Mutating an antibody Fv against a CHAP domain

The target was a CHAP domain-containing protein from Gammaproteobacteria. Its site consisted mostly of loops, mixing charged and aromatic side chains.

Target: MDVSKFSQLLAKITRTTSTQKCARSIRVALQSSGAKIQQHPVAASDWGNTLQKLGFTKIMPQFDRPQKGDIYIIKATSKHSYGHIAGYSGSDWVSDFKQRTYDVYKDKKVTYEYYRLPN

Starting Fv: VH: EVQLVESGGGLVQPGGSLRLSCAASGFNFGTYDMNWVRQAPGKGLEWVSYIHRTGSDIYYADSVKGRFTISRDNAKNSLYLQMNSLRAEDTAVYYCARERYTPTSPDNGRSFEYWGQGTLVTVSS VL: DIVMTQSPLSLPVTPGEPASISCRSSQSLEDEFDYNNLDWYLQKPGQSPQLLIYLADDRASGVPDRFSGSGSGTDFTLKISRVEAEDVGVYYCMQSYNLYTFGQGTRLEIK

Co-folded model of the target and the binder:
């Protein structure tokens, strides 16, 4: 999987509001960058194992120092049953839209999982 | 300390052009989205234009679309507004404004947290 | 286009008394993450605007707790629990749901 291509594809998303397709947008960008994904969950919350099968390592959140190609997940909550997933383009966190910041849920009592592709 | 200083205002005839500058200091300019907001004398605030921190996304108010061009030079910590085909209704004080958020911020929203002092543009025969 | 309407447009107050300013939008400002994308700004005489309230009810840094914001959807209110002389100026609401639109302003004056 080509991290530079993944980051460039994320940077091309210019939409500023969600279409509720965050997992699909990340999947399409990953596949277009050479990731081989045969089966995947619907809910963003469940993507951890899929990312690890692609070679990503789960690490402590690095929101203060994100790198191109980093992916994070917000685990499902009672209000947001699918959770959320976004990738870092080098300048923005991007899901199905270009986010203002990583912290998109109003309820701040959420669990983050953070993934990085090792060199 | 965060500072935003506008310059380039002045008197210009209808149909003329001006280029406004906003010099930024005291923060990492390249990590912030920027806006221009104007205020006609004795009137309220009107949003004019937005530019993304990388320069990739740009939006304009309908009243200026096609006549004004926003740009930024992150190496020079500067925001610009090129104003062409000026009209009397463009007479205003022009403010540059910094949005509150960066990709690493835990806070959300699109608020104008810091404003410059403004520069006056007068379009008059 | 989203239209923002403030009332009253002029608000004379006695120092020490409460004040309330209304802002109504032509469309809901609530997004899919449950935020209300509405800010309040104060422009004191001869000064640039300053942020008071963001996301409908969050106070900006350094803003006194006598200022509070409330509301959701299309109806929003800024309250000042006890008006002080330094609160004089023009108050603007602004929507940031779709680009940016300011209300027409409310001039608060000491009578």
């Amino acid at each position: 999987m080509d991290v530079s291509k993944f980051s460039q594809l994320l940077a091309k998303i210019t939409r500023t509001t969600s279409t509720q397709k965050c997992a699909r947008s990340i999947r399409v960008a990953l596949q277009s960058s050479g990731a081989k994904i045969q089966q995947h969950p619907v809910a963003a919350s469940d993507w951890g194992n899929t990312l690890q099968k692609l070679g990503f390592t789960k690490i402590m959140p690095q929101f203060d120092r994100p790198q191109k190609g980093d992916i994070y997940i917000i685990k499902a909550t009672s209000k947001h049953s699918y959770g959320h997933i976004a990738g870092y383009s080098g300048s923005d966190w991007v899901s199905d839209f270009k986010q203002r910041t990583y912290d998109v849920y109003k309820d701040k009592k959420v669990t983050y999982e953070y993934y990085r592709l090792p060199n | 300390e965060v500072q935003l200083v506008e310059s380039g205002g002045g008197l210009v005839q209808p149909g003329g052009s001006l280029r406004l500058s906003c010099a930024a200091s005291g923060f990492n300019f390249g990590t912030y989205d920027m806006n221009w907001v104007r205020q006609a004398p004795g009137k309220g605030l009107e949003w004019v234009s937005y530019i993304h921190r990388t320069g990739s996304d740009i939006y304009y108010a309908d009243s200026v679309k096609g006549r004004f061009t926003i740009s930024r030079d992150n190496a020079k910590n500067s925001l610009y507004l090129q104003m062409n085909s000026l009209r009397a209704e463009d007479t205003a004080v022009y403010y540059c404004a910094r949005e509150r958020y960066t990709p690493t911020s835990p806070d959300n929203g699109r608020s104008f947290e810091y404003w410059g002092q403004g520069t006056l543009v007068t379009v008059s025969s | 286009d989203i239209v923002m309407t403030q009332s009253p447009l002029s608000l004379p107050v006695t120092p020490g008394e409460p004040a309330s300013i209304s802002c109504r939008s032509s469309q809901s400002l609530e997004d899919e993450f449950d935020y209300n994308n509405l800010d309040w700004y104060l422009q004191k005489p001869g000064q640039s605007p300053q942020l008071l309230i963001y996301l409908a009810d969050d106070r900006a840094s350094g803003v006194p707790d006598r200022f509070s914001g409330s509301g959701s959807g299309t109806d929003f209110t800024l309250k000042i629990s006890r008006v002080e002389a330094e609160d004089v100026g023009v108050y603007y609401c602004m929507q940031s749901y779709n680009l940016y639109t300011f209300g027409q302003g409310t001039r608060l004056e000491i009578k």

All structures and outcomes were computed, and none was tested experimentally. Numbering is sequential along each chain, and residues not marked VH or VL are the target's. Each mutant was compared with its parent, the best design so far.

The first mutant combined VH arginine 110 to tyrosine with VL phenylalanine 33 to leucine. The arginine lay against the like-charged Arg100, the phenylalanine against Ser18, Phe97, Val104 and Tyr105. Predicted binding diminished. The tyrosine packed on Arg15 and Arg100, but leucine reached only Val104 and Tyr105, so lost aromatic packing may have been responsible.

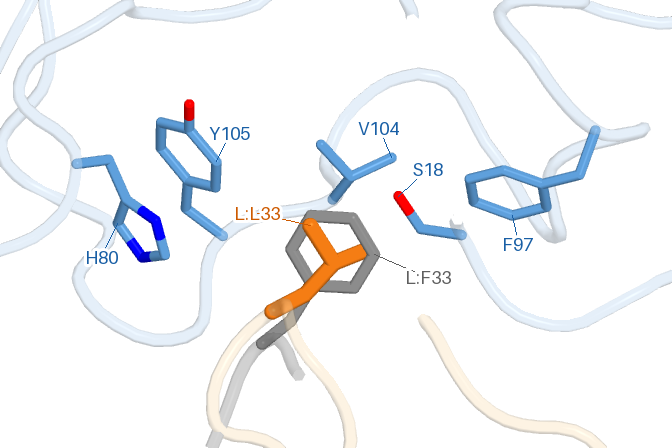
VL phenylalanine 33 (gray) to leucine (orange), with target Ser18, Phe97, Val104 and Tyr105 (blue). Each close-up shows one of several predicted models, with close polar atoms joined by dashes; only those that persist from model to model count as bonds in the text.

VH aspartate 107 to glycine removed a side chain that grazed Thr101. This mutant was expected to bind more tightly and became the parent. The glycine backbone hydrogen-bonded to Thr101 and Asp103. Shedding a carboxylate near Asp103 probably eased the approach of CDR-H3.

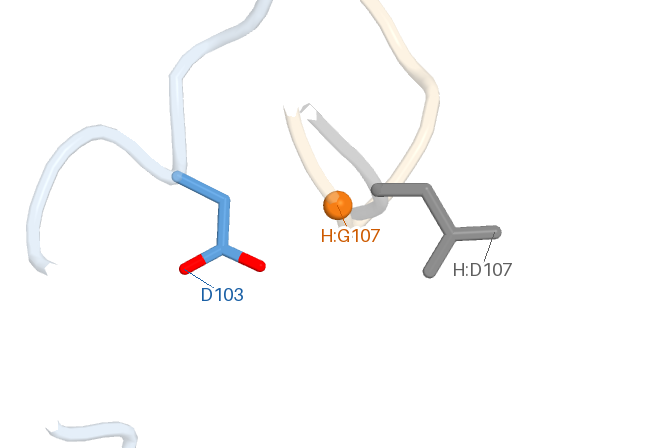
VH aspartate 107 to glycine, with Asp103.

VH proline 103 to alanine came with VH arginine 110 to tyrosine. The proline skimmed Trp93 and its surroundings; the arginine still abutted Arg100 and bonded to the Thr16 backbone. Modeling suggested a gain in affinity, and both were kept. Alanine made similarly faint contacts, while tyrosine packed on Arg15 and Arg100. Relieving charge repulsion plausibly helped, though neither mutation was tested alone.

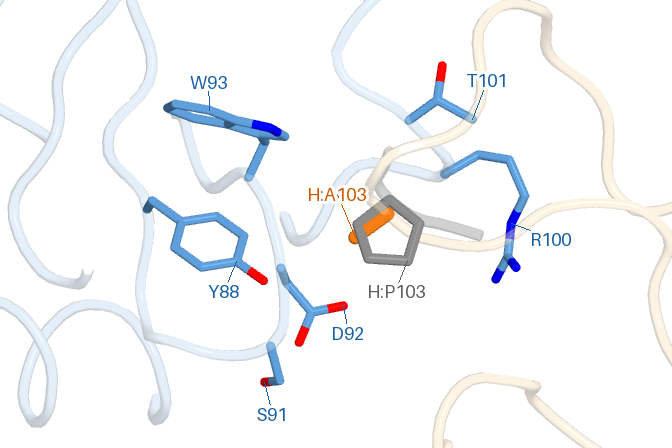
VH proline 103 to alanine, with Trp93, Arg100 and Thr101.

VH tyrosine 59 to tryptophan accompanied VH glycine 109 to phenylalanine. The tyrosine packed on Arg15 and Thr16, hydrogen-bonding to the latter; the glycine brushed Arg100. Modeled association deteriorated sharply. Tryptophan kept only a glancing contact with Thr16, and phenylalanine gained nothing. Either ring may have been too bulky.

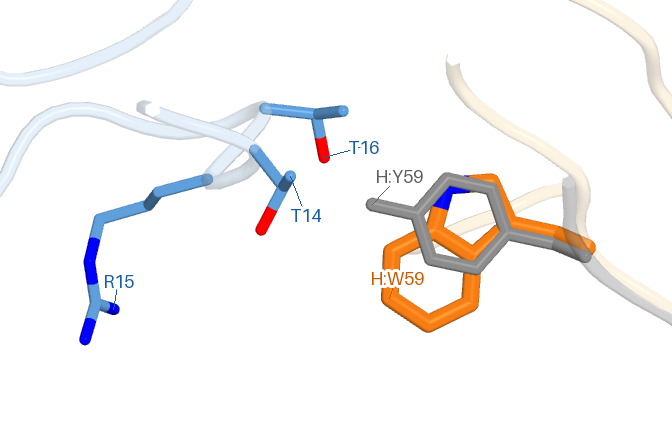
VH tyrosine 59 to tryptophan, with Arg15 and Thr16.

VH serine 105 to threonine and VH tyrosine 110 to aspartate altered a marginal contact with Thr101 and Tyr102, and the ring against Arg15 and Arg100. Predicted affinity fell steeply. Aspartate formed a salt bridge with Arg100 but lost Arg15. Charge pairing may have been a poor substitute for the ring, or the branched threonine, still barely in contact, may have strained the loop.

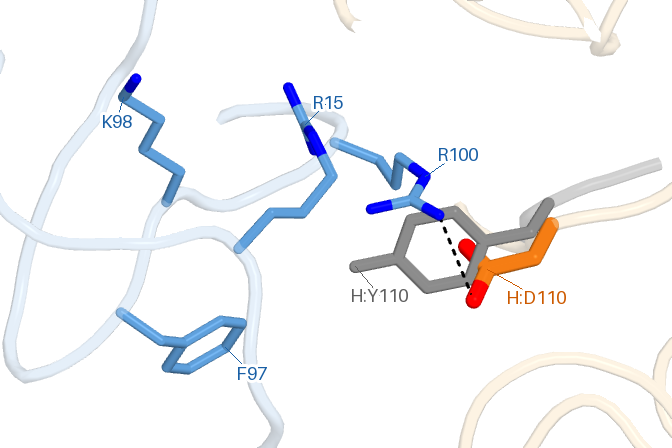
VH tyrosine 110 to aspartate, with Arg15 and Arg100.

VH serine 105 to glycine was paired with VL phenylalanine 33 to methionine, whose original ring rested on His84, Phe97, Val104 and Tyr105. The modeled Fv became far less sticky. It could not be placed reliably on the target, leaving no contacts to interpret, although this was another setback involving loss of that ring.

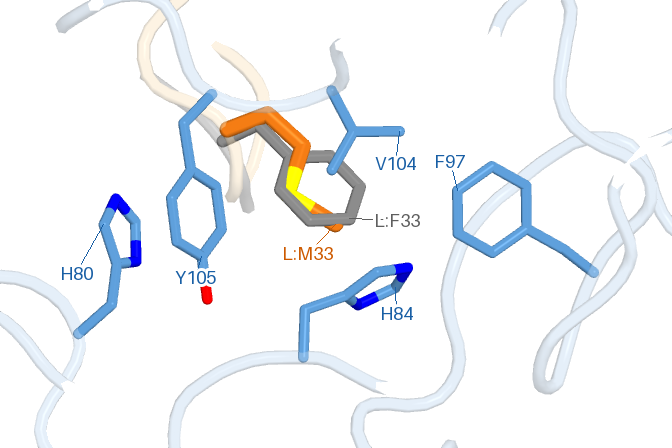
VL phenylalanine 33 to methionine, with His84, Phe97, Val104 and Tyr105.

VL tyrosine 35 to asparagine joined VL tyrosine 100 to phenylalanine. The former packed along Val104 to Lys106, bonding to that backbone and to Lys108; the latter packed on and bonded to Arg15. Predicted binding was preserved, and the parent stayed. Phenylalanine lost Arg15, while asparagine packed on Lys106. Asparagine and VH Asn108 both bonded to the Val104 backbone, perhaps offsetting the losses.

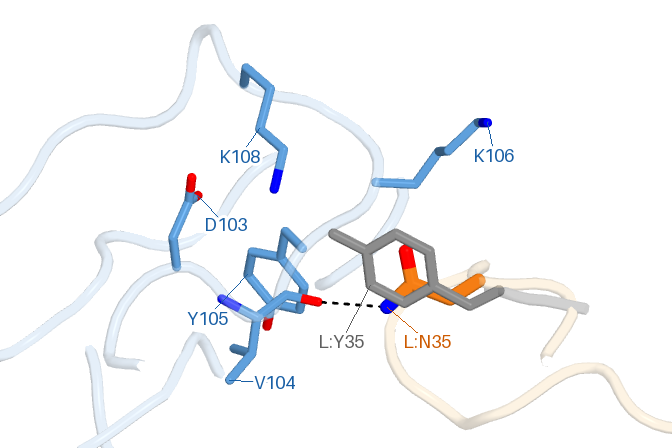
VL tyrosine 35 to asparagine, with Val104, Tyr105, Lys106 and Lys108.

VL tyrosine 35 to asparagine was then combined with VH tyrosine 101 to leucine, replacing a ring on Arg100 and Thr101. Tighter binding was expected, and both mutations were carried forward. Leucine retained that packing, and the Val104 bonds returned. Lys106 gained a backbone bond with VL Phe33 and a salt bridge with VL Asp57. The smaller residues may have allowed a closer fit, but their shares could not be separated.

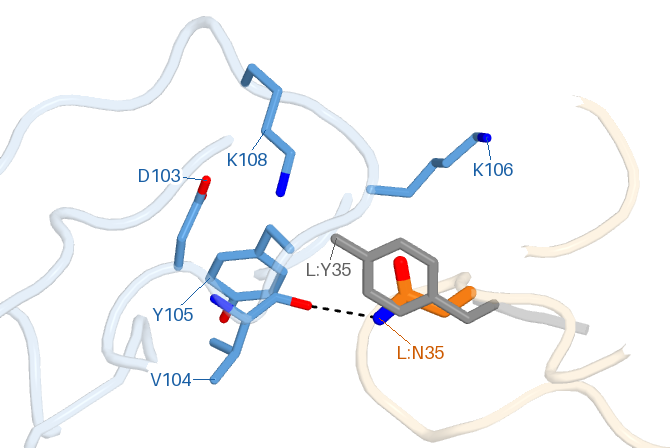
VL tyrosine 35 to asparagine, with Val104, Tyr105 and Lys106.

VH threonine 102 to aspartate changed a residue at the fringe of Arg100 and Thr101. Modeling suggested that affinity was retained, and the parent stood. Aspartate remained peripheral and formed no salt bridge, which probably explained its lack of effect.

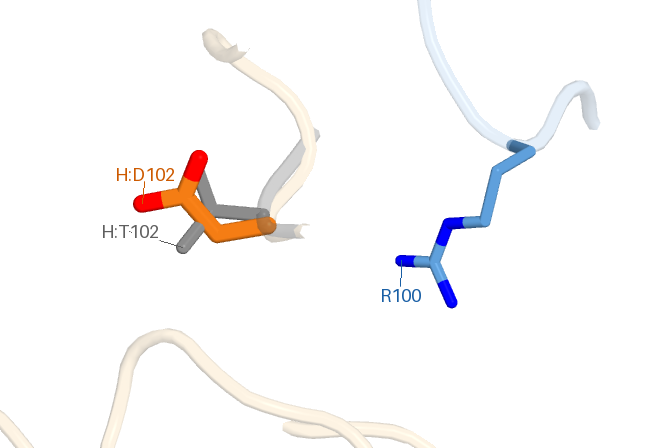
VH threonine 102 to aspartate, with Arg100.

VH threonine 102 to tyrosine came with VH alanine 103 to glycine, both at positions only lightly touching Arg100 and its neighbors. Modeled association deteriorated badly. Tyrosine packed on Arg100 and glycine bonded to its backbone, but VH Leu101 and VH His52 lost their packing. Added bulk or flexibility may have unsettled the loop.

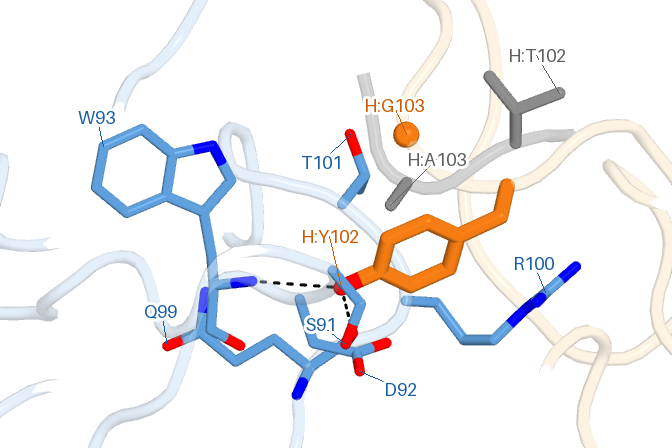
VH threonine 102 to tyrosine and alanine 103 to glycine, with Trp93, Arg100 and Thr101.

VH tyrosine 50 to leucine and VL tyrosine 100 to lysine removed two rings near Arg15, the first grazing it, the second packed and hydrogen-bonded. Predicted affinity stayed about the same, so neither was adopted. Neither new residue made a lasting contact, and VH Tyr59 and VH Tyr110 also released Arg15. That arginine seemed dispensable, with new Thr14 and Asp64 contacts perhaps compensating.

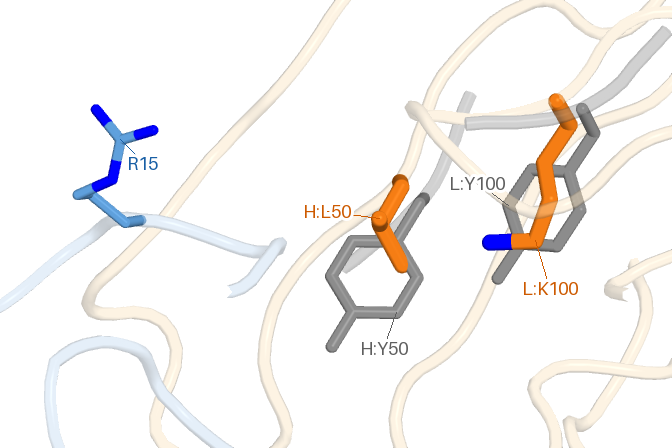
VH tyrosine 50 to leucine and VL tyrosine 100 to lysine, with Arg15.

VH glycine 107 to valine accompanied VL aspartate 34 to glutamate. The glycine bonded to Thr101 and Asp103; the aspartate paired with Lys79 and bonded to His80. In the model, the Fv became much less sticky. Valine lost both backbone bonds, and glutamate merely packed on His80. Both positions may have lacked room for a larger side chain.

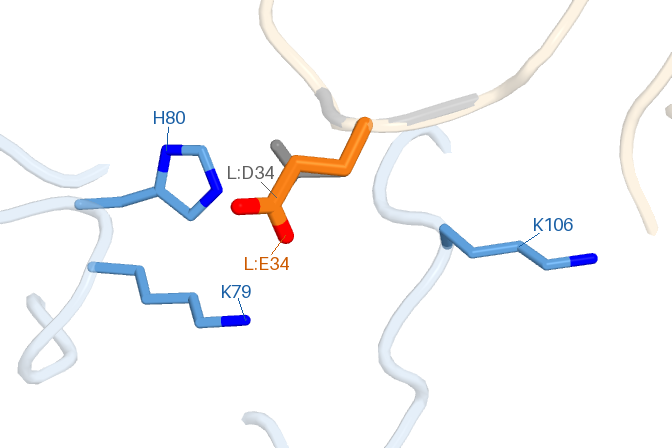
VL aspartate 34 to glutamate, with Lys79 and His80.

VH glutamate 99 to aspartate and VL asparagine 35 to leucine altered a salt bridge to Arg100 and a hydrogen bond to the Val104 backbone. Predicted binding was greatly diminished. The salt bridge survived, but leucine, lacking an amide, only packed on Lys106, and VH Gly107 lost its Thr101 bond. Either mutation could have contributed.

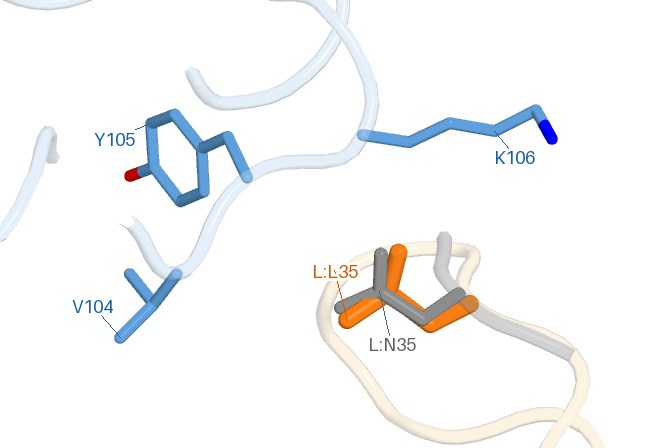
VL asparagine 35 to leucine, with Val104 and Lys106.

VH leucine 101 to serine went with VL glutamate 32 to serine. The leucine packed on Arg100 and Thr101; the glutamate touched Gln20, near the like-charged Asp96. This mutant was expected to bind about as well as the parent, which was retained. The VH serine hardly reached Arg100, while the VL serine kept Gln20. Reduced repulsion and new CDR-H3 backbone bonds to Trp93 and Thr101 may have balanced the lost packing.

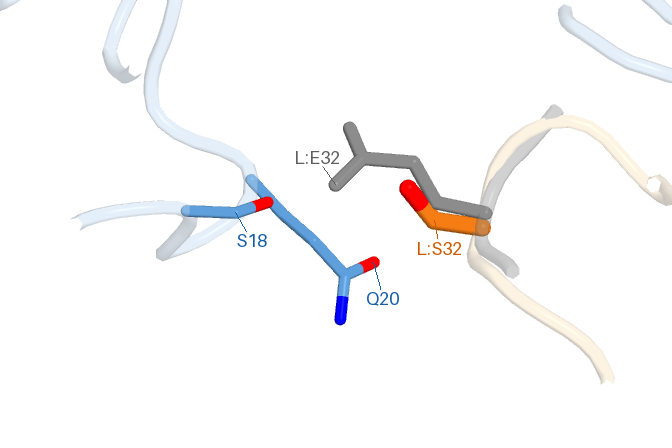
VL glutamate 32 to serine, with Ser18 and Gln20.

VH glutamate 99 to aspartate was paired with VH tyrosine 110 to methionine, changing Arg100's salt-bridge partner and the ring against it. Modeling suggested a loss of affinity. The bridge persisted, but methionine only skimmed Arg100, and the bonds from VH Gly107 to Thr101 and VH Asn108 to Val104 disappeared. The missing ring or the shorter acid may have shifted the loop.

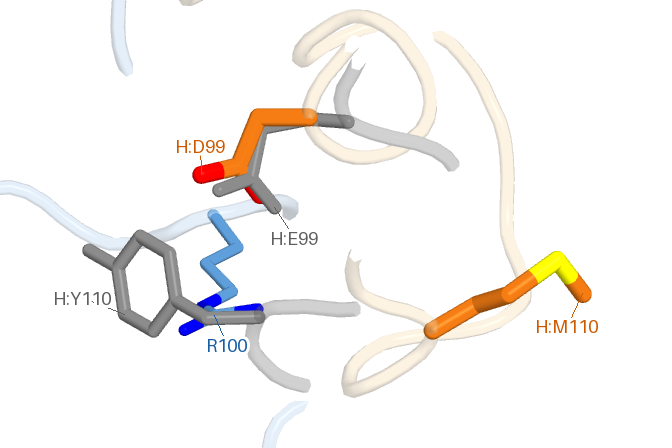
VH glutamate 99 to aspartate and tyrosine 110 to methionine, with Arg100 and the parent superposed on the new pose.

The best design carried VH tyrosine 101 to leucine, proline 103 to alanine, aspartate 107 to glycine and arginine 110 to tyrosine, plus VL tyrosine 35 to asparagine. It was predicted to bind far better than the starting Fv, with a confidently modeled interface.

Final Fv: VH: EVQLVESGGGLVQPGGSLRLSCAASGFNFGTYDMNWVRQAPGKGLEWVSYIHRTGSDIYYADSVKGRFTISRDNAKNSLYLQMNSLRAEDTAVYYCARERLTATSPGNGYSFEYWGQGTLVTVSS VL: DIVMTQSPLSLPVTPGEPASISCRSSQSLEDEFDNNNLDWYLQKPGQSPQLLIYLADDRASGVPDRFSGSGSGTDFTLKISRVEAEDVGVYYCMQSYNLYTFGQGTRLEIK

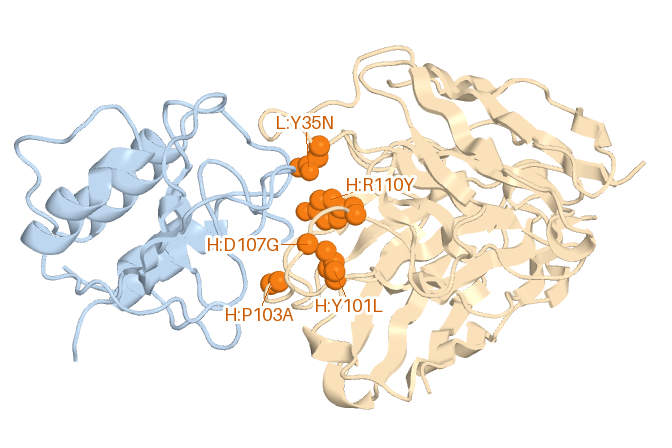
The final complex, with the target pale blue, the Fv pale orange and mutated side chains as orange spheres.

Overall, the predictions favored surrounding Arg100 with tyrosine at VH 110 and acids at VH 33 and 99, and placing glycine at VH 107 for backbone bonds to Thr101 and Asp103. In VL, they favored phenylalanine at 33 against the Phe97 and Tyr105 patch, aspartate at 34 for Lys79, and a hydrogen-bonding side chain at 35. VH His52 held Asp92, and the aspartates at VH 57 and VL 57 paired with Lys98 and Lys106, though these were never varied. Arg15 contacts looked negotiable. The mutations to avoid, judged mostly from pairs, were those that removed the rings at VL 33 or VH 110, lengthened VL Asp34, shortened VH Glu99, or added bulk at VH 59, 102, 107 or 109.